# Designing a nanobody against a STAS-like domain

The target is a STAS-like domain-containing protein from Gammaproteobacteria.

Target sequence: MNTIKVFELSGKNAVSIQGGRKLHEKIKDDLLAGRSVELDFEGVKIFASPFFNSSIGVFIKDIPIQTLMQRLEVKNLEQNGKELLNHVIDNAIRYYKSEGSIKNAFDEDPSEH

Starting nanobody, numbered sequentially along the chain: QVQLQESGGGLVQPGGSLRLSCAASGTTEDLYLLGWYRQAPGKERELVASINTRGETFYAESVEGRFTISRDNVKNTLYLQMNSLKPEDTAMYYCRDKFLESWGQGTQVTVSS

This is the structural model for those sequences.
């Protein structure tokens, strides 16, 4: 299992889209291949939705939530960070599930009514 | 903080049934990614079943058709009904919300002829 020290990427403030994208690029190949990843938030103190959405939330577009539940572990994340991450993931599920449902509904021949 | 406590494990014969319970010590309204996991000796923990706040469920292929996850929002309790148990189901079973909870002690299920 590959462990990523998030502090080494973001410092104490895990808040920016750019920081989140750097983390995403670090872990995406492992998660897409079904390998386990652990994120260590030791030393990270400030969290914001743009970071979590660009690092983790965007995976919902490409992989089932069960893959994140199975393969992504998080440690040393403070309670407010855990709560924020959980909300970000739930919102991403709703967003990308809705987008997928719309596409599936339009895969049929639209010329037939 | 929400704490989850597993119970209901035991020793059963192949083909038998058990019902695992997971009691929450606080509100479960922030528990969007509830699941049951198991870990057999010498193996990684694996996601067995999950349920979201809308009642949508997922099952690992190895247990589909035999296990049923459910939640009771009034009692703040997660259940795993395990039927047609096999020796391969022998493991420590854990309930967990993916990003809000650390791992608990678990409840042992042993299926032995």
């Amino acid at each position: 299992m590959n462990t990523i020290k998030v502090f080494e990427l973001s410092g104490k403030n895990a808040v920016s889209i750019q920081g989140g994208r750097k983390l995403h690029e670090k872990i995406k190949d492992d998660l897409l291949a079904g390998r386990s990843v652990e994120l260590d938030f030791e030393g990270v103190k400030i969290f914001a939705s743009p970071f979590f959405n660009s690092s983790i939330g965007v995976f919902i577009k490409d992989i089932p939530i069960q893959t994140l539940m199975q393969r992504l572990e998080v440690k040393n994340l403070e309670q407010n960070g855990k709560e924020l991450l959980n909300h970000v993931i739930d919102n991403a599920i709703r967003y990308y599930k809705s987008e997928g449902s719309i596409k599936n509904a339009f895969d049929e021949d639209p010329s037939e009514h | 903080q929400v704490q989850l406590q597993e119970s209901g494990g035991g020793l059963v014969q192949p083909g038998g049934s058990l019902r695992l319970s997971c009691a929450a010590s606080g509100t479960t309204e922030d528990l969007y990614l509830l699941g049951w996991y198991r870990q057999a000796p010498g193996k990684e923990r694996e996601l067995v079943a999950s349920i979201n706040t809308r009642g949508e469920t997922f099952y690992a292929e190895s247990v589909e058709g035999r296990f049923t996850i459910s939640r009771d929002n009034v009692k703040n309790t997660l259940y795993l009904q395990m039927n047609s148990l096999k020796p391969e189901d022998t493991a420590m079973y854990y309930c967990r919300d993916k990003f809000l909870e650390s791992w608990g002690q678990g409840t042992q299920v042993t299926v032995s002829s």

All structures and binding changes here are a computer model's predictions, not measurements.

## CDR3 and the neighbouring loops

Round 1. The starting design is the first template, and its Arg96 forms a salt bridge with the target's Glu73. Can you determine whether predicted binding rises after R96I?

Result: No, it falls sharply, and the model cannot place the binder reliably. Isoleucine has no charge to pair with Glu73, which probably explains the loss.

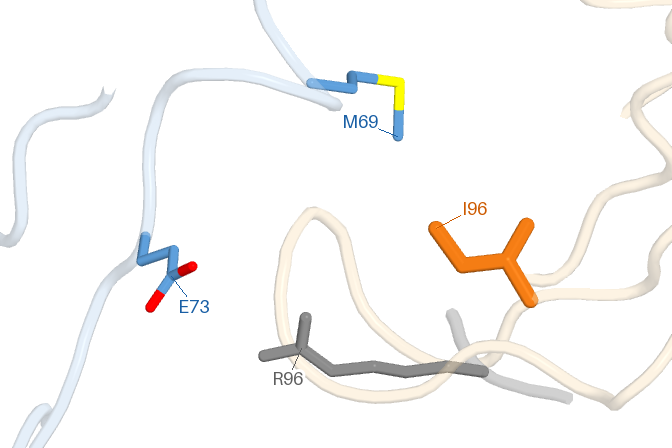
R96I beside the target's Met69 and Glu73, with the old side chain gray, the new one orange and target residues blue. Only one of the repeated predictions is pictured each time, with dashes for its possible hydrogen bonds; the description keeps to bonds found in a majority of the models.

Round 2. Binder Leu33 rests against the target's Ile65, Met69 and Ile89, while binder Asp97 hydrogen-bonds to target Asn86. Would you keep the L33V+D97N variant or drop it?

Result: Drop it; predicted binding suffers badly, and no dependable pose emerges. A shorter side chain at 33 or the lost charge at 97 could be responsible.

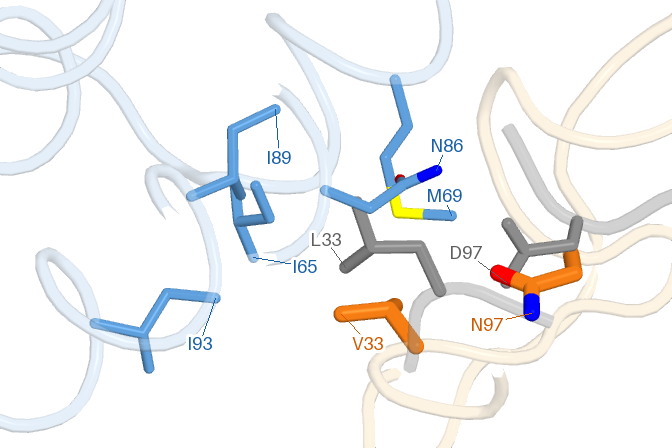
L33V+D97N with the target's Ile65, Met69, Asn86 and Ile89.

Round 3. Besides Leu33, the binder's Ser50 also touches target Met69. Binder Arg54 lies near the like-charged target Arg94, and binder Leu100 has no stable contact. Is L33M+S50G+R54G+L100R an upgrade?

Result: Yes, a predicted upgrade, and it becomes the template. Met33 holds the target's Ile65 and Met69, Gly50 only grazes Met69, and binder Asn52 gains a hydrogen bond to target Asp90. Removing Arg54 may relieve repulsion, although Arg100 now sits near the target's positive Lys82. No single mutation can be credited.

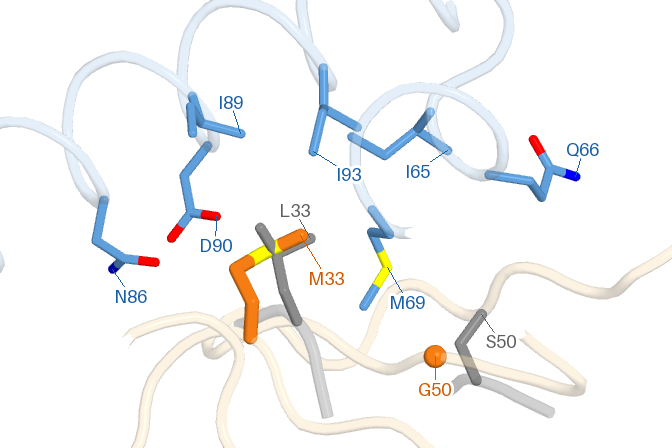
L33M+S50G with the target's Ile65, Met69, Ile89 and Asp90.

Round 4. Binder Lys98 hydrogen-bonds to the backbone of target Met69 and Leu72 and forms a salt bridge with Glu73. Claim: the K98W variant and the template are predicted to bind about equally. True or false?

Result: False; the variant is predicted to bind far better and becomes the template. Trp98 keeps the bond to Leu72 and nestles among the target's Ile65, Leu68, Met69, Leu72 and Ile89. Covering this hydrophobic patch with a large ring apparently outweighs the lost salt bridge.

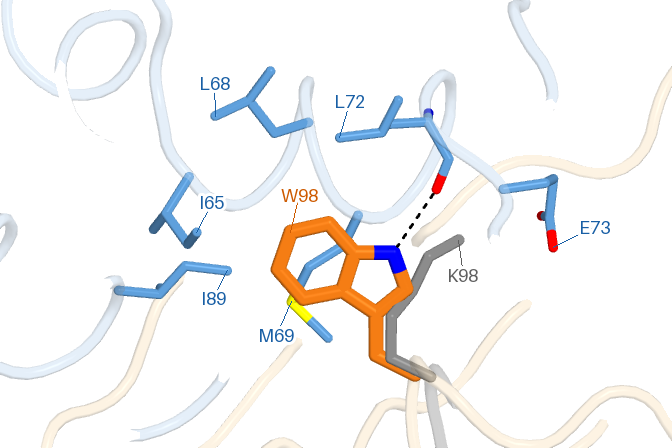
K98W with the target's Ile65, Leu68, Met69, Leu72, Glu73 and Ile89.

## The CDR2 edge and the hydrophobic centre

Round 5. In CDR2, binder Glu56 forms a salt bridge with the target's Lys97. Does E56S reduce predicted binding?

Result: Yes, it reduces it, so Glu56 stays. Ser56 makes no lasting contact, probably because it is too short to reach the target helix. Binder Tyr37 also loses its hydrogen bond to the backbone of target Met69.

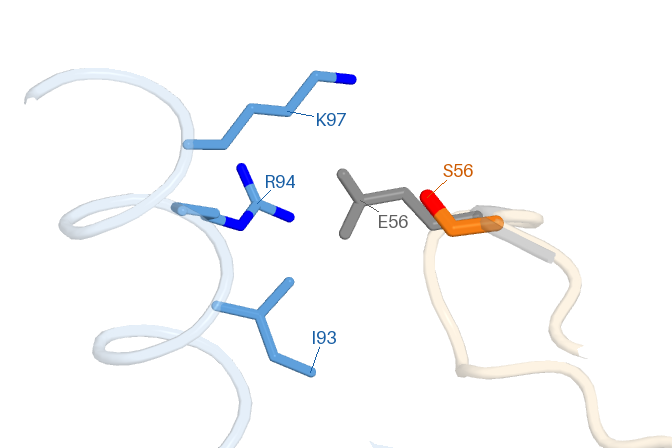
E56S with the target's Ile93, Arg94 and Lys97.

Round 6. Binder Trp98 covers the target's hydrophobic patch and bonds to the Leu72 backbone. Does W98F bring about stronger predicted binding than the template's?

Result: No; predicted binding matches the template, which is retained. Phe98 contacts the target's Met69, Leu72 and Val74 without the hydrogen bond, while binder Met33 picks up target Ile89. An aromatic ring seems to matter more here than that particular bond.

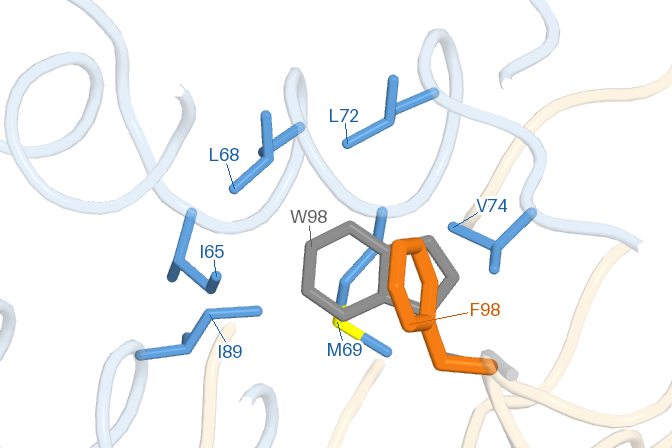
W98F with the target's Leu68, Met69, Leu72, Val74 and Ile89.

Round 7. Binder Tyr32 lies against the target's Glu83 and Asn86, and binder Met33 against Ile65 and Met69. Can you determine whether predicted binding rises after Y32E+M33L?

Result: No, it falls steeply, and the template stands. Glu32 hydrogen-bonds to Asn86 but leaves Glu83, Leu33 touches only Met69, and binder Trp98 loses target Ile65 and Leu68. Trading a ring for an acid near the acidic Glu83 is a plausible cause, though Leu33 may contribute.

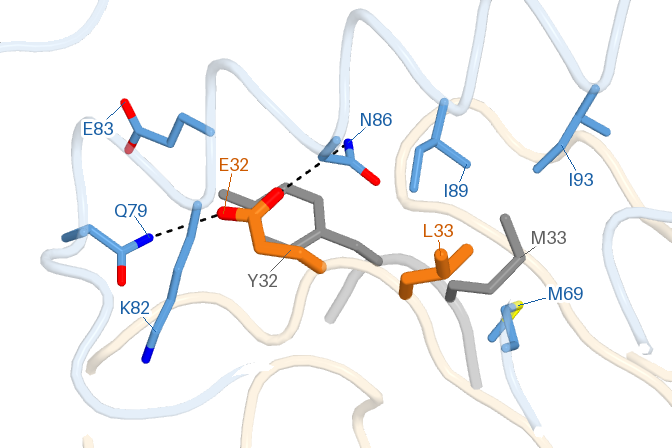
Y32E+M33L with the target's Met69, Glu83 and Asn86.

Round 8. Binder Glu56 still pairs with the target's Lys97. Would you keep the E56Q variant or drop it?

Result: Either way; predicted binding doesn't shift, and the template keeps Glu56. Gln56 merely brushes the target's Ile93, Arg94 and Lys97, so the salt bridge appears dispensable. Set beside serine in round 5, this suggests that a longer polar side chain is enough.

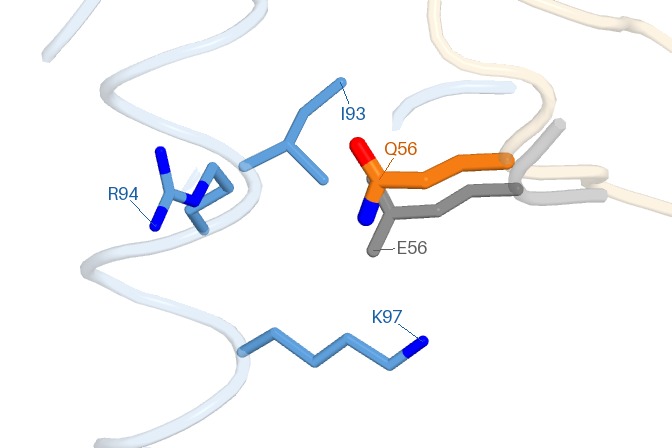
E56Q with the target's Ile93, Arg94 and Lys97.

Round 9. Binder Tyr59 hydrogen-bonds through its backbone to the target's Gln66. Is Y59F an upgrade?

Result: No, more of a sidegrade in predicted binding, and Tyr59 stays. Phe59 makes the same bond, as expected for a contact that does not use the tyrosine hydroxyl.

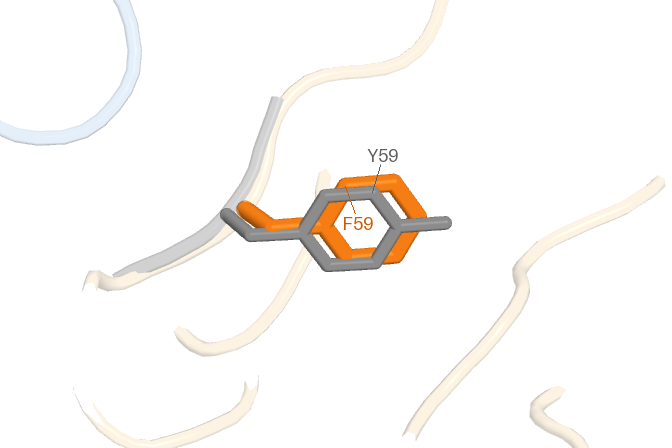
Y59F, with no target residue close enough to be drawn.

Round 10. Binder Glu56 and Tyr59 engage the target's Lys97 and Gln66, respectively. Claim: the E56R+Y59R variant and the template are predicted to bind about equally. True or false?

Result: False; the variant is predicted to bind worse and is set aside. Arg59 preserves the backbone bond. Arg56 gains a salt bridge with target Asp90 but crowds the positive Arg94 and Lys97. Repulsion may outweigh the new pairing, although neither mutation was tried alone.

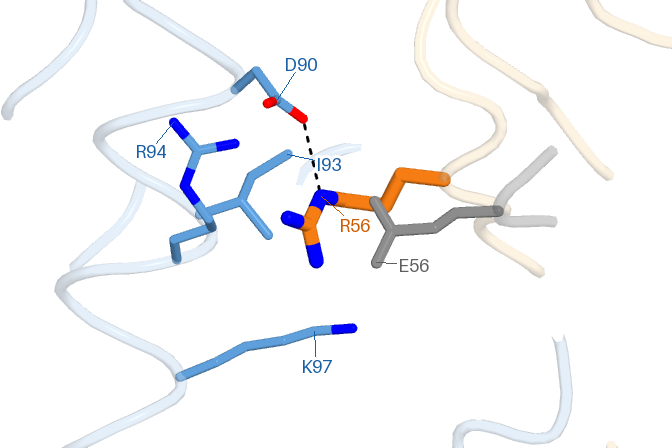
E56R with the target's Asp90, Ile93, Arg94 and Lys97.

Round 11. Binder Gly35 scarcely reaches the target's Met69, while binder Trp98 spans the hydrophobic patch around it. Does G35L+W98F reduce predicted binding?

Result: No, predicted binding holds, and the template is unchanged. Phe98 meets the target's Met69, Leu72 and Val74, as in round 6. Leu35 finds no regular partner, so it seems tolerated without adding anything.

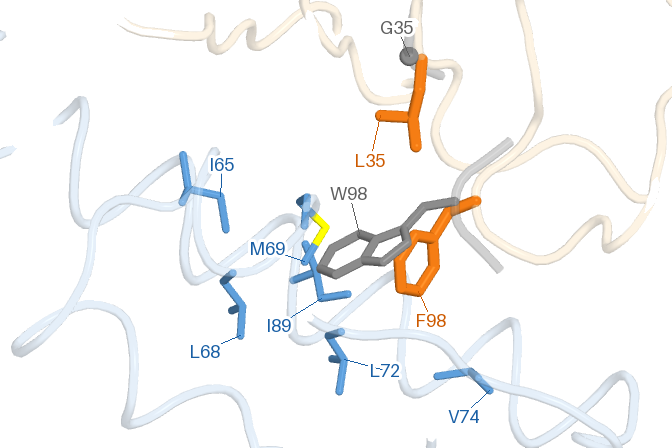
G35L+W98F with the target's Met69, Leu72, Val74 and Ile89.

## CDR1 and the flanks of the site

Round 12. Binder Tyr32 lays its ring along the target's Glu83 and Asn86. Does Y32S bring about stronger predicted binding than the template's?

Result: No, predicted binding weakens greatly, so Tyr32 stays. Ser32 hydrogen-bonds to Asn86 but no longer covers Glu83, and binder Phe99 loses target Ile89. This single mutation suggests that a small polar group cannot replace the ring's broad contact with the helix.

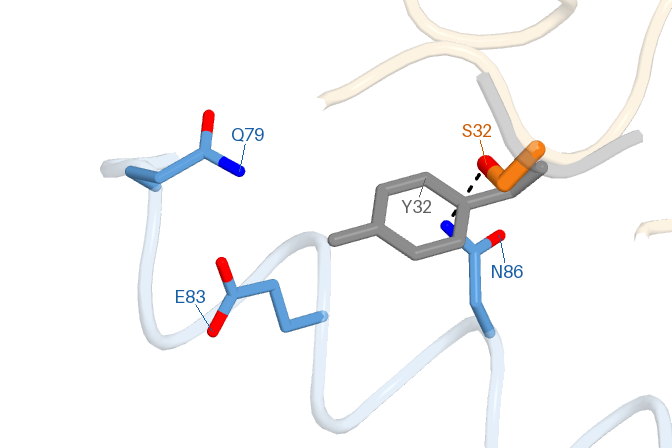
Y32S with the target's Gln79, Glu83 and Asn86.

Round 13. Binder Gly35 grazes target Met69, and binder Phe58 contacts Ile65, Gln66 and Ile93. The binder's Tyr59 bonds to target Gln66, and its Arg96 pairs with Glu73. Can you determine whether predicted binding rises after G35L+F58Y+Y59N+R96G?

Result: No, it falls a long way, and the variant is discarded. Leu35 reaches Met69, but Tyr58 keeps only Ile65, Asn59 hardly meets Gln66, and Gly96 loses the salt bridge. Round 1 makes the missing arginine a likely cause, though the CDR2 losses may add to it.

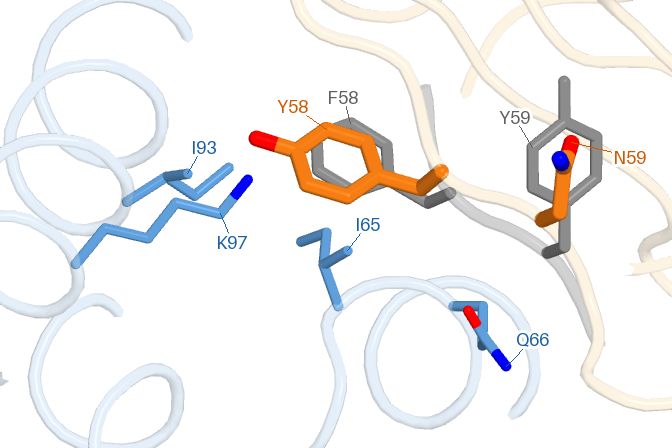
F58Y+Y59N with the target's Ile65, Gln66 and Ile93.

Round 14. Binder Phe99 contacts the target's Val74, Lys82, Leu85, Asn86 and Ile89, and binder Arg100 sits near the like-charged Lys82. Would you keep the F99L+R100M variant or drop it?

Result: Keep it; predicted binding improves, making this the template. Leu99 retains Val74, Lys82 and Leu85, while Met100 has no persistent contact. Binder Trp98 now hydrogen-bonds to target Asn86 instead of Leu72. Relief of repulsion, a better fit at 99, or both could explain the gain.

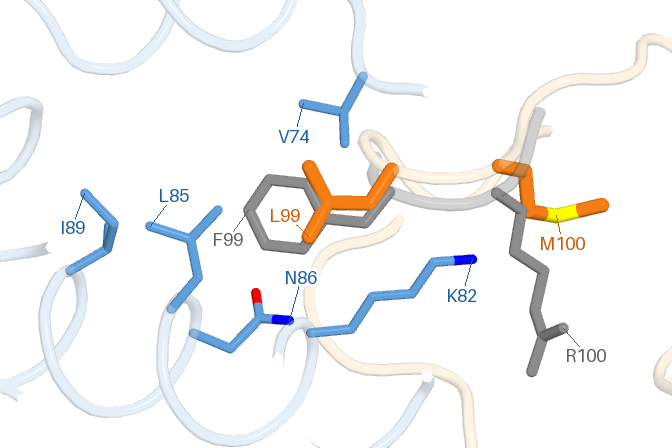
F99L+R100M with the target's Val74, Lys82, Leu85 and Asn86.

Round 15. Binder Tyr32 now hydrogen-bonds to target Glu83 and still touches Asn86. The binder's Gly35 and Asn52 skim target Met69 and Asp90, respectively, and its Glu56 pairs with Lys97. Is Y32A+G35K+N52G+E56D an upgrade?

Result: No, a large predicted downgrade with no trustworthy pose, so the template stands. Losing the Tyr32 ring may be sufficient, judging by round 12, but the other mutations cannot be cleared.

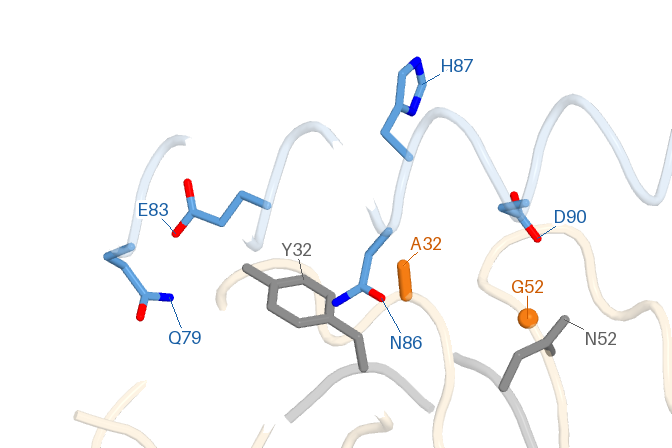
Y32A+N52G with the target's Glu83, Asn86 and Asp90.

## The Val74 to Asn76 stretch and nearby helices

Round 16. Binder Leu99 sits against the target's Val74, Lys82 and Leu85. Binder Glu101 touches target Lys75 and hydrogen-bonds to the Asn76 backbone. Claim: the L99D+E101Q variant and the template are predicted to bind about equally. True or false?

Result: False; the variant is predicted to bind far worse and is dropped. Asp99 hydrogen-bonds to Lys82 and Asn86 but abandons Val74 and Leu85, and Gln101 loses the Asn76 bond. The new polar contacts probably cannot repay the lost hydrophobic packing, and neutralising 101 may also cost something.

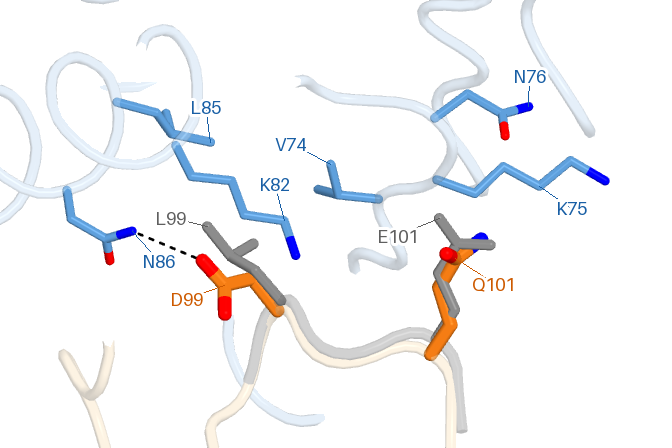
L99D+E101Q with the target's Val74, Lys75, Asn76, Lys82, Leu85 and Asn86.

Round 17. Binder Asp30 touches target Gln79 near the like-charged Glu83. The binder's Tyr32 holds Glu83 and Asn86, its Gly35 skims Met69, and its Leu99 meets Val74, Lys82 and Leu85. Does D30S+Y32W+G35K+L99T reduce predicted binding?

Result: Yes, it reduces it severely, and the template is kept. The binder shifts position: Trp32 moves onto the target's hydrophobic patch and Lys35 pairs with target Glu73. Ser30 loses contact, Thr99 loses Leu85, and binder Glu44 loses its salt bridge to target Arg71. The new contacts seem to come at the expense of the established arrangement.

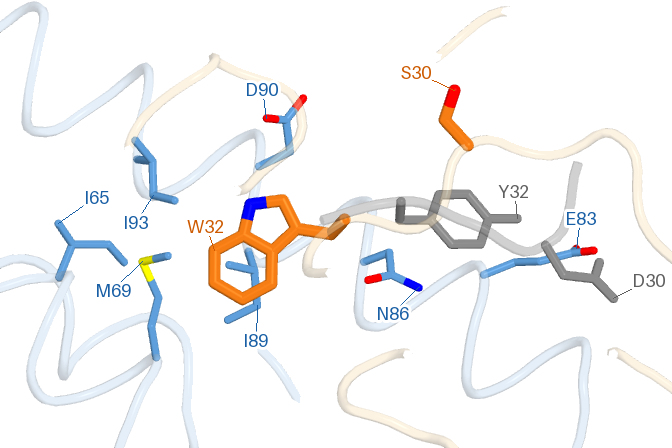
D30S+Y32W with the target's Ile65, Met69, Glu83, Asn86 and Ile89.

Round 18. Binder Leu34 lightly touches target Met69. The binder's Glu56 pairs with target Lys97, its Tyr59 bonds to Gln66, and its Glu101 holds Lys75 and Asn76. Does L34V+E56Q+Y59K+E101L bring about stronger predicted binding than the template's?

Result: No, predicted binding weakens greatly, and the template stays. Val34 and Lys59 keep the earlier contacts, Gln56 only brushes the helix, and Leu101 loses the Asn76 bond. E56Q alone was neutral on an earlier template, so suspicion falls on losing Glu101, as in round 16, though positions 34 and 59 could contribute.

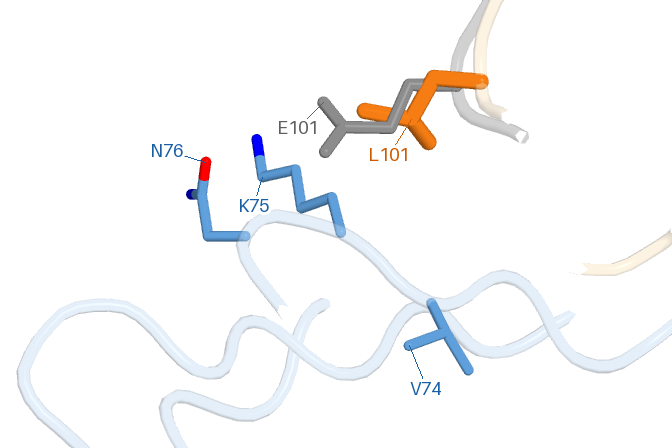
E101L with the target's Val74, Lys75 and Asn76.

## The whole interface

The best design is the round 14 template, which carries L33M+S50G+R54G+K98W+F99L+L100M relative to the start. It is predicted to bind far better than the starting nanobody, with a confidently modelled interface.

Final sequence: QVQLQESGGGLVQPGGSLRLSCAASGTTEDLYMLGWYRQAPGKERELVAGINTGGETFYAESVEGRFTISRDNVKNTLYLQMNSLKPEDTAMYYCRDWLMESWGQGTQVTVSS

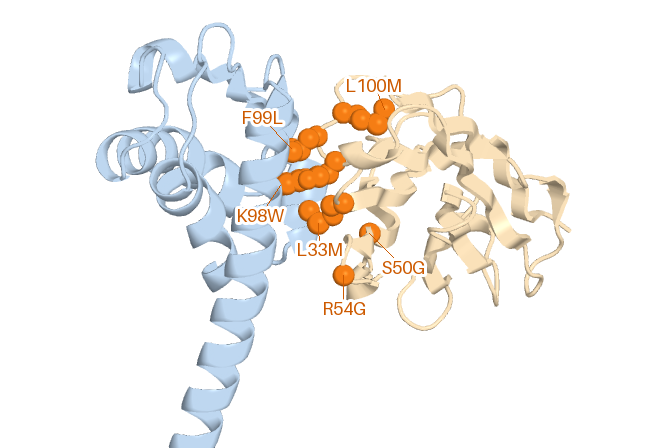
The final complex, with the target pale blue, the binder pale orange and side chains that differ from the start as orange spheres.

The predictions favor hydrophobic cover of the target's Ile65, Leu68, Met69, Leu72, Val74, Leu85 and Ile89. Binder position 98 wants an aromatic ring, either tryptophan or phenylalanine. Leu99, Met33, Phe58 and framework Leu47 complete the cover, although their individual shares are untested.

Around that centre, the predictions favor binder Tyr32 against target Glu83 and Asn86, and binder Arg96 paired with target Glu73. Position 56 suits glutamate or glutamine, and 59 accepts tyrosine or phenylalanine. Glu101 beside the target's Lys75 and Asn76 looks worth keeping, though it was only changed in combinations.

The predictions argue against shrinking binder positions 32 or 56 to serine and against removing Arg96. More tentatively, avoid polar side chains at 99 and positive charges facing the target's Lys82, Arg94 or Lys97.